Q: A tryptophan sits in a loop of our target, a cyclophilin-like domain-containing protein from Oceanospirillales, with other aromatic and acidic residues nearby. What can a nanobody do with that surface?

The target sequence: MRLVRAHLNALGIAMMLIPGIALSANPDTMEKTHTMNIVFDAGDQQIPATLEDSAAGRAFADMLPLTLELEDFGGGVEKIADLPTSLPDETASKGMKPAAGDITYYAPWGNLAIFRKGFKHASGLVRLGQFDADFSAIDRSGPIEVTIKRAE

The starting nanobody: DVQLVESGGGLVQPGGSLRLSCAYSGSTRPLFVTDWYRQAPGKERELVAGIRREGIFFADSTNYADSVKGRFTISRDSAKNTVYLQMNSLKPEDTAVYYCNARRSHRPDGPSYWGQGTQVTVSS

Computed backbone of the complex, before any changes:
């Protein structure tokens, strides 16, 4: 059992350890299946992002570094670019509801899709990760070249 | 590499119909802009019709030259990787080699790909 209660509760209790049974109930730890940190280098700005520890997120991380030209799409809702190979897509039929800052893969077309704005639920979308900070260098009209790499 | 192959041209009488096909291969991502051009002998190549993807949730948009509006219809079959040009009410002035041109992006100055062309002849 994992103790969520990183607590103040070591109050002089000369008791036993609780070995062997660990649960996580920390809200931030529910999805800490991995911590692959990446950076989008947009020239004069480097923007941190975190990839999910999923088959798709790991496969995307394995193709880094990548230099891509991100182009406007969907009336400015998203930035897209081709990927050199397809990603695992077993969750694509479930889809997702994208939010601003989501880094996704659209399986039917095989492209990276970064959402500037939230939009309605779409089948075919696979979440790869999300930006951890302001991404204004990408969140604007016009094409932009980025180099995506693992954080050091 | 993206490759485009046109087909469906031929000889037809005035008032007749033809359907041109532009089949593409060699891309893992669909082409986002596909245009039909035509070139008559001694003339410059001119845009006839275009189709473009607008986004995951958006219907394709289309555009036509004034000279073909109401007679020609551009469409896409994504399952077959093919763009069609349905040409109705053909006139002798429609005689030309028809070319498809496709782009991976909406940028007008981005890389594009051309097919080899298919001849359309409208004559008695």
């Amino acid at each position: 059992m994992r103790l969520v209660r990183a607590h103040l509760n070591a109050l002089g209790i000369a008791m036993m350890l609780i070995p062997g049974i660990a649960l996580s109930a920390n809200p931030d730890t529910m999805e800490k299946t991995h911590t692959m940190n990446i950076v989008f280098d947009a020239g004069d700005q480097q923007i941190p992002a975190t990839l999910e520890d999923s088959a798709a997120g790991r496969a995307f991380a394995d193709m880094l570094p990548l230099t891509l030209e991100l182009e406007d799409f969907g009336g400015g809702v998203e930035k897209i670019a081709d990927l050199p190979t397809s990603l695992p897509d077993e969750t694509a039929s479930k889809g997702m509801k994208p939010a601003a800052g989501d880094i996704t893969y659209y399986a039917p077309w095989g492209n990276l899709a970064i959402f500037r704005k939230g939009f309605k639920h779409a089948s075919g979308l696979v979440r790869l990760g999300q930006f951890d900070a302001d991404f204004s260098a990408i969140d604007r009209s016009g094409p932009i070249e980025v180099t995506i790499k693992r954080a050091e | 590499d993206v490759q485009l192959v046109e087909s469906g041209g031929g000889l037809v009488q005035p008032g007749g119909s033809l359907r041109l096909s532009c089949a593409y291969s060699g891309s893992t991502r669909p082409l986002f802009v596909t245009d039909w051009y035509r070139q008559a002998p001694g003339k410059e190549r001119e845009l006839v019709a275009g189709i473009r993807r607008e986004g995951i949730f958006f219907a394709d948009s289309t555009n036509y030259a004034d000279s073909v509006k109401g007679r020609f219809t551009i469409s896409r079959d994504s399952a077959k990787n093919t763009v069609y040009l349905q040409m109705n009410s053909l006139k002798p002035e429609d005689t030309a080699v028809y070319y498809c041109n496709a782009r991976r992006s909406h940028r007008p100055d981005g890389p594009s790909y051309w097919g080899q062309g298919t001849q359309v002849t409208v004559s008695s």

A: Every structure and effect here is a prediction, with no binding measurements behind it. Numbering runs sequentially along each chain. The start, our first working design, has no reliable pose.

Q: The first candidate changes the nanobody's CDR1 arginine 29 to glycine, with no contacts to go on. Is it an improvement?

A: No, it's predicted to be on par and is set aside. The pose stays unresolved.

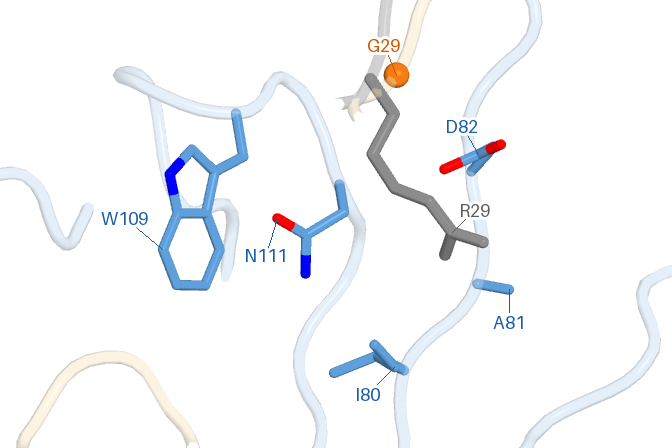
Arginine 29 to glycine near target Asp82 and Trp109, with the old side chain gray, the new orange and target residues blue. These views use one predicted model apiece and draw its polar contacts as dashes; the text follows the consensus of the predictions, so the two can differ.

Q: What's the outcome of glycine 55 to alanine, in the still unplaced CDR2?

A: A predicted reduction, so glycine stays. Without a pose, contacts offer no explanation.

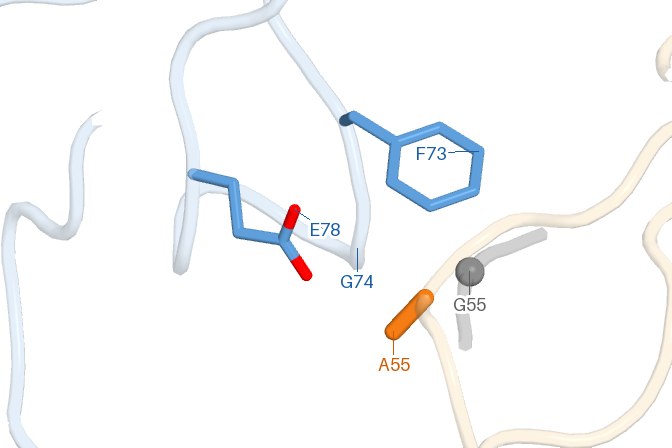
Glycine 55 to alanine, with target Phe73, Gly74 and Glu78.

Q: Does CDR1 leucine 31 to proline, also without known contacts, retain, exceed or fall short of the starting binding?

A: It's predicted to exceed it and becomes the working design. A pose emerges, though Pro31 makes no lasting contact. Proline may help by stiffening the loop.

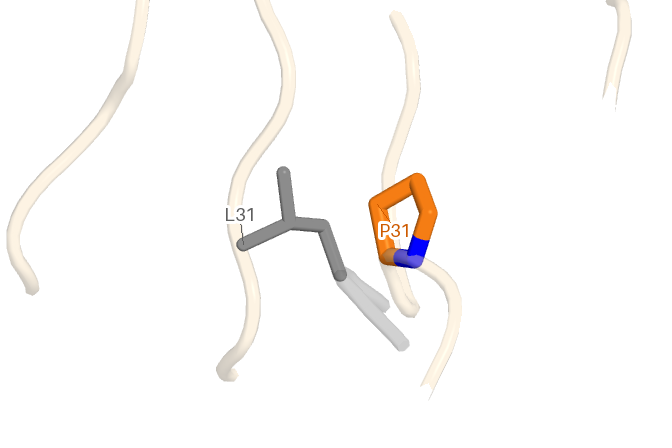
Leucine 31 to proline, with no target residue close enough to draw.

Q: Take threonine 28 to isoleucine, glutamate 54 to arginine and serine 112 to aspartate together. Only Glu54 has a steady contact, a backbone-to-backbone hydrogen bond with target Gly74. Your best estimate?

A: Binding weakens, by this estimate, and the set is dropped. The pose becomes uncertain, and no single substitution can be blamed.

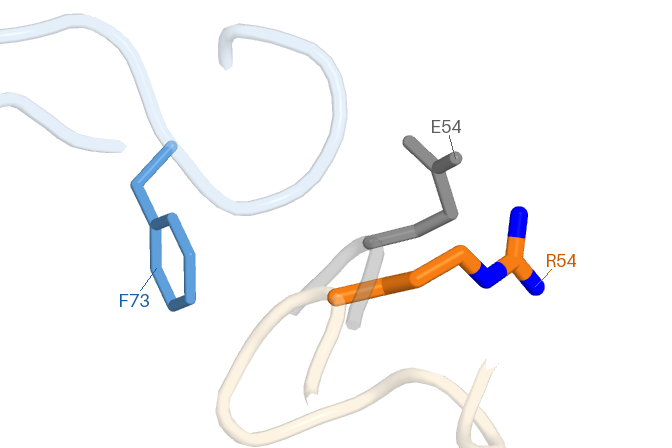
Glutamate 54 to arginine, with target Phe73.

Q: CDR3 Arg107 forms a salt bridge with target Glu69. Is arginine 107 to isoleucine an improvement?

A: No, it's a large predicted step backward. No dependable pose remains. A branched, greasy side chain may suit this acidic spot or the loop poorly.

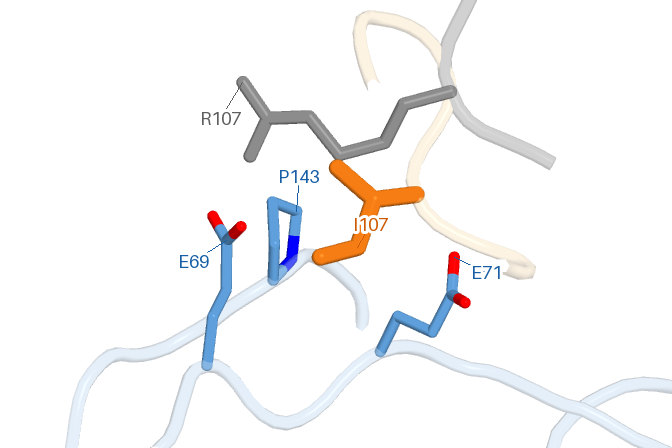
Arginine 107 to isoleucine, laid onto the earlier pose, with target Glu69, Glu71 and Pro143.

Q: CDR2 Ile56 rests against target Tyr106. What comes of isoleucine 56 to valine?

A: No meaningful predicted shift, so isoleucine stays. Valine touches target Tyr106 and Trp109, apparently preserving the hydrophobic fit.

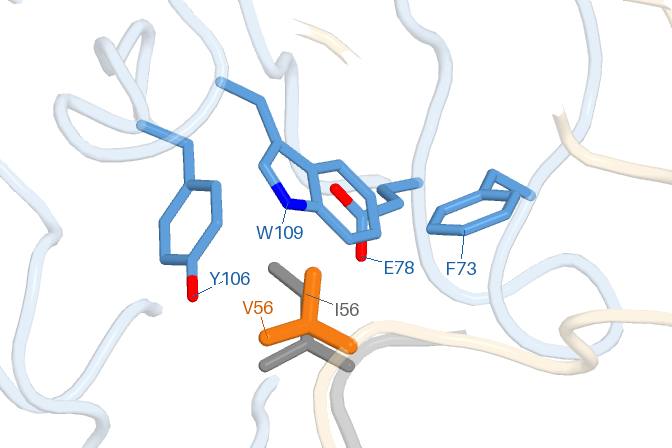
Isoleucine 56 to valine, with target Tyr106 and Trp109.

Q: CDR3 His106 lies against target Phe73. Does histidine 106 to arginine retain the working design's binding?

A: It falls short in the prediction and is dropped. The pose is unresolved, perhaps because a compact ring fits against Phe73 better than a long, charged chain.

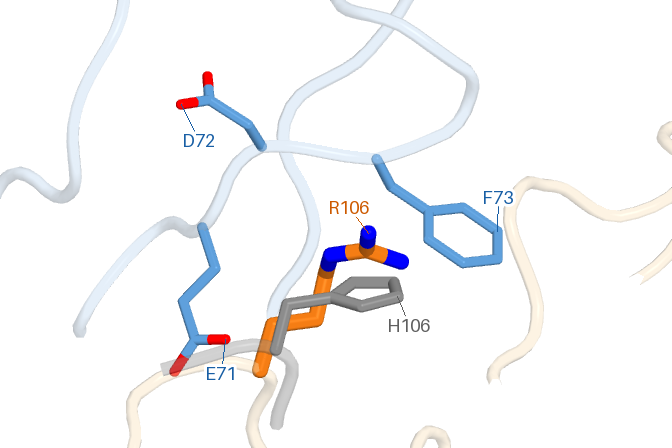
Histidine 106 to arginine, with target Glu71, Asp72 and Phe73.

Q: Would isoleucine 56 to asparagine, at that contact with target Tyr106, strengthen, weaken or preserve binding?

A: It weakens it greatly, by this estimate, leaving no reliable pose. Since valine is tolerated, the likely problem is a polar amide among aromatic rings.

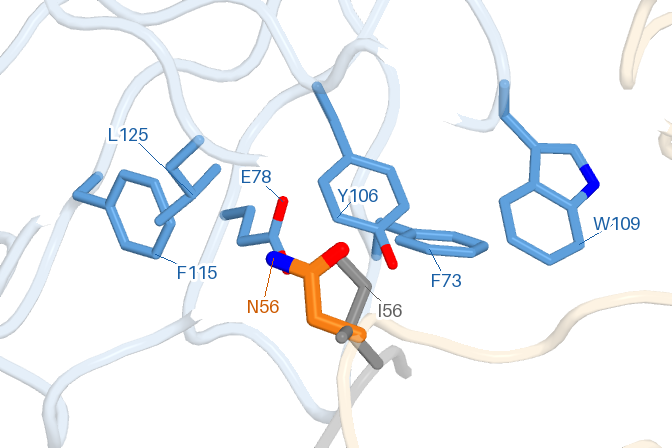
Isoleucine 56 to asparagine, with target Tyr106, Trp109 and Leu125.

Q: CDR1 Thr28 has no steady contact. Is threonine 28 to isoleucine alone an improvement?

A: Yes, a large predicted one, giving a new working design. Ile28 has no steady contact either, but nanobody Arg104 now lies against target Asp82 and hydrogen-bonds to the backbone of target Trp109 and Gly110. The effect seems indirect, perhaps through loop shape.

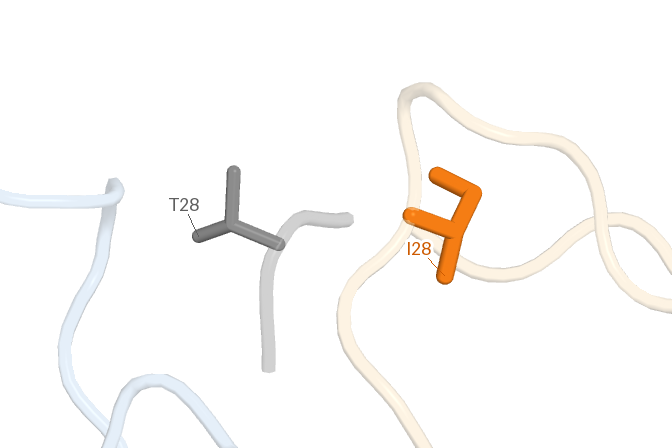
Threonine 28 to isoleucine, with the old binder laid onto the new pose and no target residue close enough to draw.

Q: Nanobody Arg29 now forms a salt bridge with target Asp82 and hydrogen bonds to the backbone of target Leu83 and Gly110. What's the outcome of arginine 29 to valine?

A: A large predicted reduction, so it's discarded. The pose is lost. Removing those bonds may contribute, but valine's branching could also strain the loop.

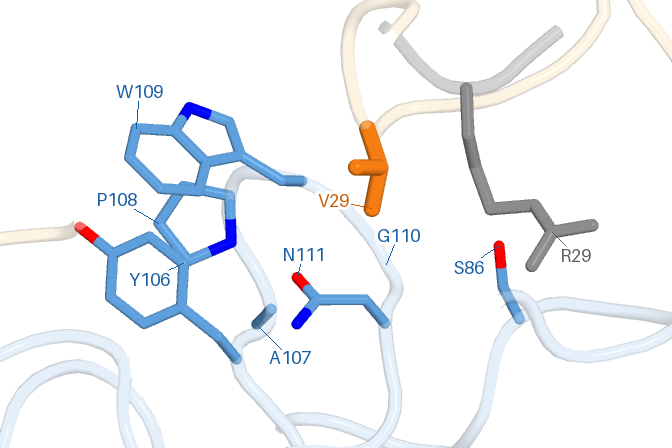
Arginine 29 to valine, laid onto the earlier pose, with target Pro108, Trp109 and Gly110.

Q: Besides its backbone bonds, CDR3 Arg104 has a salt bridge to target Asp82. How does arginine 104 to serine compare?

A: It falls far short in the prediction, so arginine stays. Serine makes no steady contact, and nanobody Phe32 and Ser105 lose target Asn111 and Glu71, respectively, though nanobody His106 gains packing. Arginine's reach and charge probably anchor the loop.

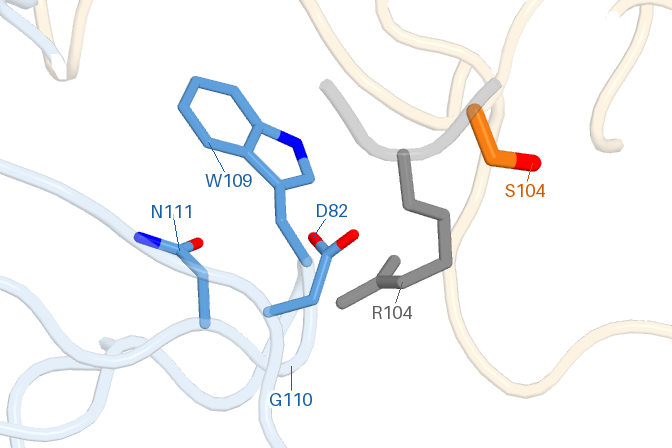
Arginine 104 to serine, with target Asp82, Trp109 and Gly110.

Q: Consider arginine 53 to tyrosine, isoleucine 56 to threonine and histidine 106 to arginine. Arg53 touches target Phe73 and Trp109; Ile56 touches target Tyr106, Trp109, Phe119 and Leu125; His106 touches target Phe73 and hydrogen-bonds to Glu71. Your estimate?

A: Binding weakens sharply, by this estimate, and all three are dropped. No pose holds. The histidine substitution is already unfavorable alone, but the shares can't be separated.

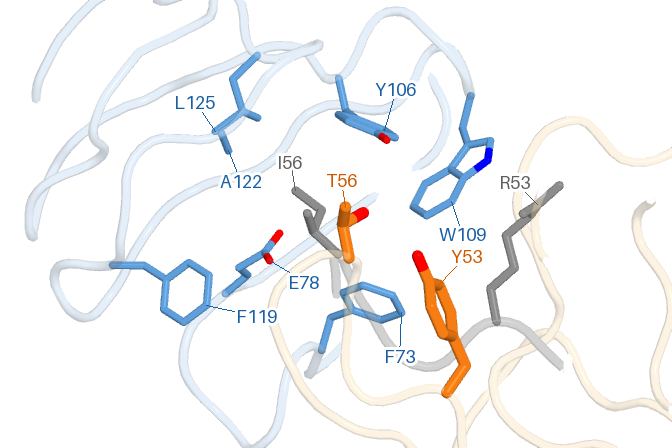
Isoleucine 56 to threonine and arginine 53 to tyrosine, with target Phe73, Tyr106 and Trp109.

Q: The nanobody's own Gly110, in CDR3, touches nothing consistently. Is glycine 110 to lysine an improvement?

A: Yes, a predicted improvement, and it joins the working design. Lysine forms a salt bridge with target Glu69, the likely benefit. Nanobody Ile56, Phe57 and Phe58 also gain contacts with target Glu78, Phe115 and Val77, respectively, while a few others lapse.

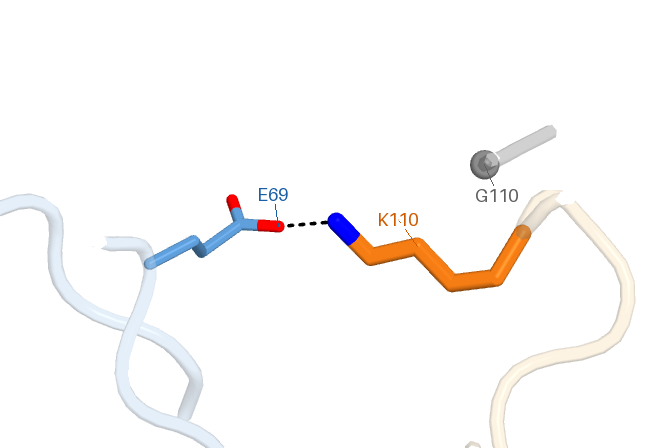
Glycine 110 to lysine, with target Glu69.

Q: Nanobody Arg107 also pairs with target Glu69 and touches Pro143. What comes of arginine 107 to serine?

A: No meaningful predicted shift, and the working design stands. Serine has no steady contact, so that bridge looks dispensable, perhaps because nanobody Lys110 covers the same glutamate. Isoleucine's penalty may reflect its shape or the earlier background.

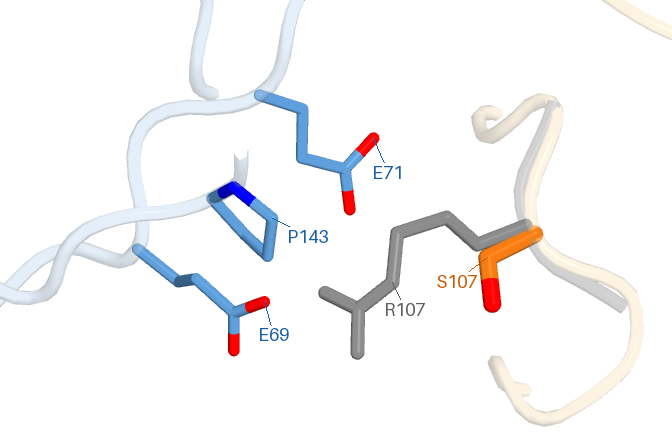
Arginine 107 to serine, with target Glu69, Glu71 and Pro143.

Q: CDR1 Pro30 packs against target Trp109. Does proline 30 to threonine retain, exceed or fall short?

A: It's predicted to fall far short, so proline stays. Threonine only grazes Trp109, and those recent CDR2 contacts vanish. Proline probably supplies both a ring to stack and a rigid backbone.

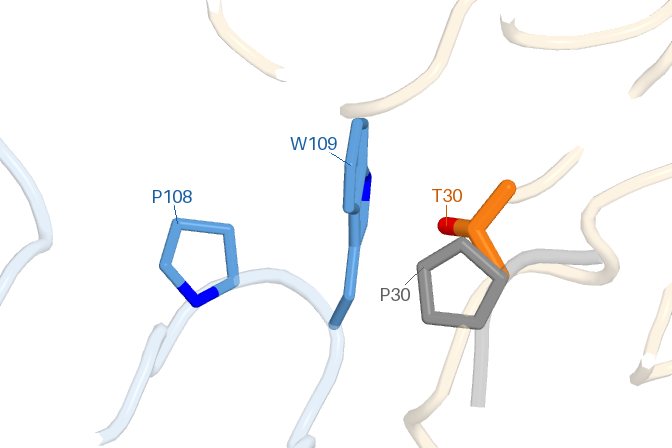
Proline 30 to threonine, with target Pro108 and Trp109.

Q: Now combine arginine 29 to glycine, arginine 107 to serine and serine 112 to asparagine. Arg29 holds target Asp82, Leu83 and Gly110, Arg107 holds target Glu69 and Pro143, and Ser112 has no steady partner. Stronger, weaker or preserved?

A: Stronger, by this estimate, and all three enter the working design. Gly29 just brushes target Trp109, while Ser107 and Asn112 make no steady contact. Nanobody Ile28 now reaches target Asp82, and nanobody Lys110 adds a salt bridge to target Glu71. The loops may settle differently, but no one substitution earns the credit. Arg29's bonds are evidently not essential here.

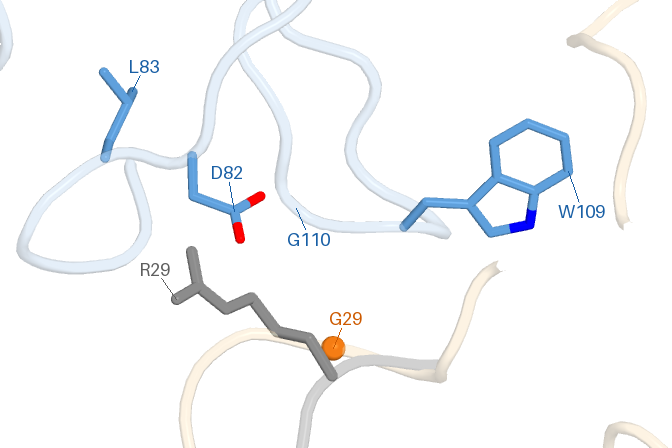
Arginine 29 to glycine, with target Asp82, Leu83, Trp109 and Gly110.

Q: Take glycine 29 to glutamate, phenylalanine 32 to tyrosine and histidine 106 to arginine. Gly29 brushes target Trp109, Phe32 meets target Phe73, Ile80, Trp109 and Asn111, and His106 touches target Phe73. An improvement?

A: No, a large predicted step backward, with no trustworthy pose. Charge repulsion near target Asp82, a buried hydroxyl or the lost histidine ring could each contribute.

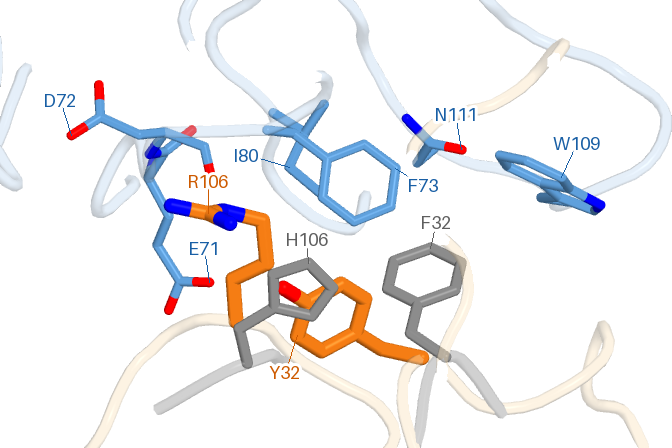
Phenylalanine 32 to tyrosine and histidine 106 to arginine, laid onto the earlier pose, with target Phe73, Ile80 and Trp109.

Q: Which design is best overall?

A: The one carrying Ile28, Gly29, Pro31, Ser107, Lys110 and Asn112. It has a confidently modelled interface and is predicted to bind far better than the start.

Its sequence: DVQLVESGGGLVQPGGSLRLSCAYSGSIGPPFVTDWYRQAPGKERELVAGIRREGIFFADSTNYADSVKGRFTISRDSAKNTVYLQMNSLKPEDTAVYYCNARRSHSPDKPNYWGQGTQVTVSS

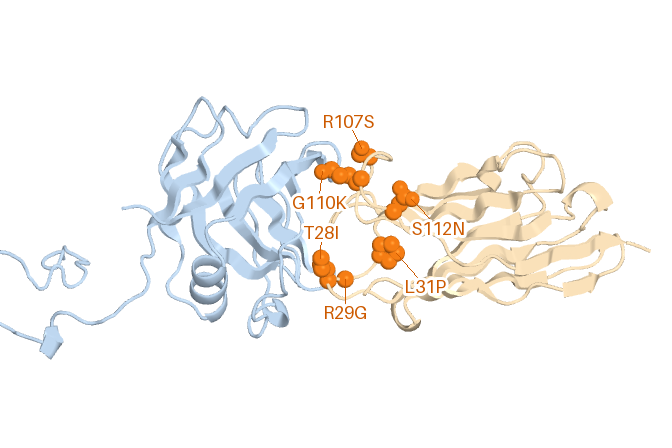
The final complex, with the target pale blue, the nanobody pale orange and side chains differing from the start as orange spheres.

Q: What does this target want from a binder?

A: The predictions favor close packing around its aromatic residues. Nanobody Pro30, Phe32 and Arg53 surround target Trp109, while nanobody Phe32 and His106 meet target Phe73. Position 56 suits isoleucine or valine against target Tyr106. Nanobody Phe57 covers the patch around target Phe115 and Phe119, and nanobody Phe58 meets target Val77, though neither is varied.

They also favor long, positive side chains at the acidic residues: nanobody Arg104 for target Asp82, and nanobody Lys110 for target Glu69 and Glu71. Nanobody Ser105 and the backbone of Glu54 add hydrogen bonds. Pro31 and Ile28 help, probably by shaping CDR1.

In the nanobody, the predictions argue against valine at 29, threonine at 30, alanine at 55, asparagine at 56, serine at 104, arginine at 106 and isoleucine at 107.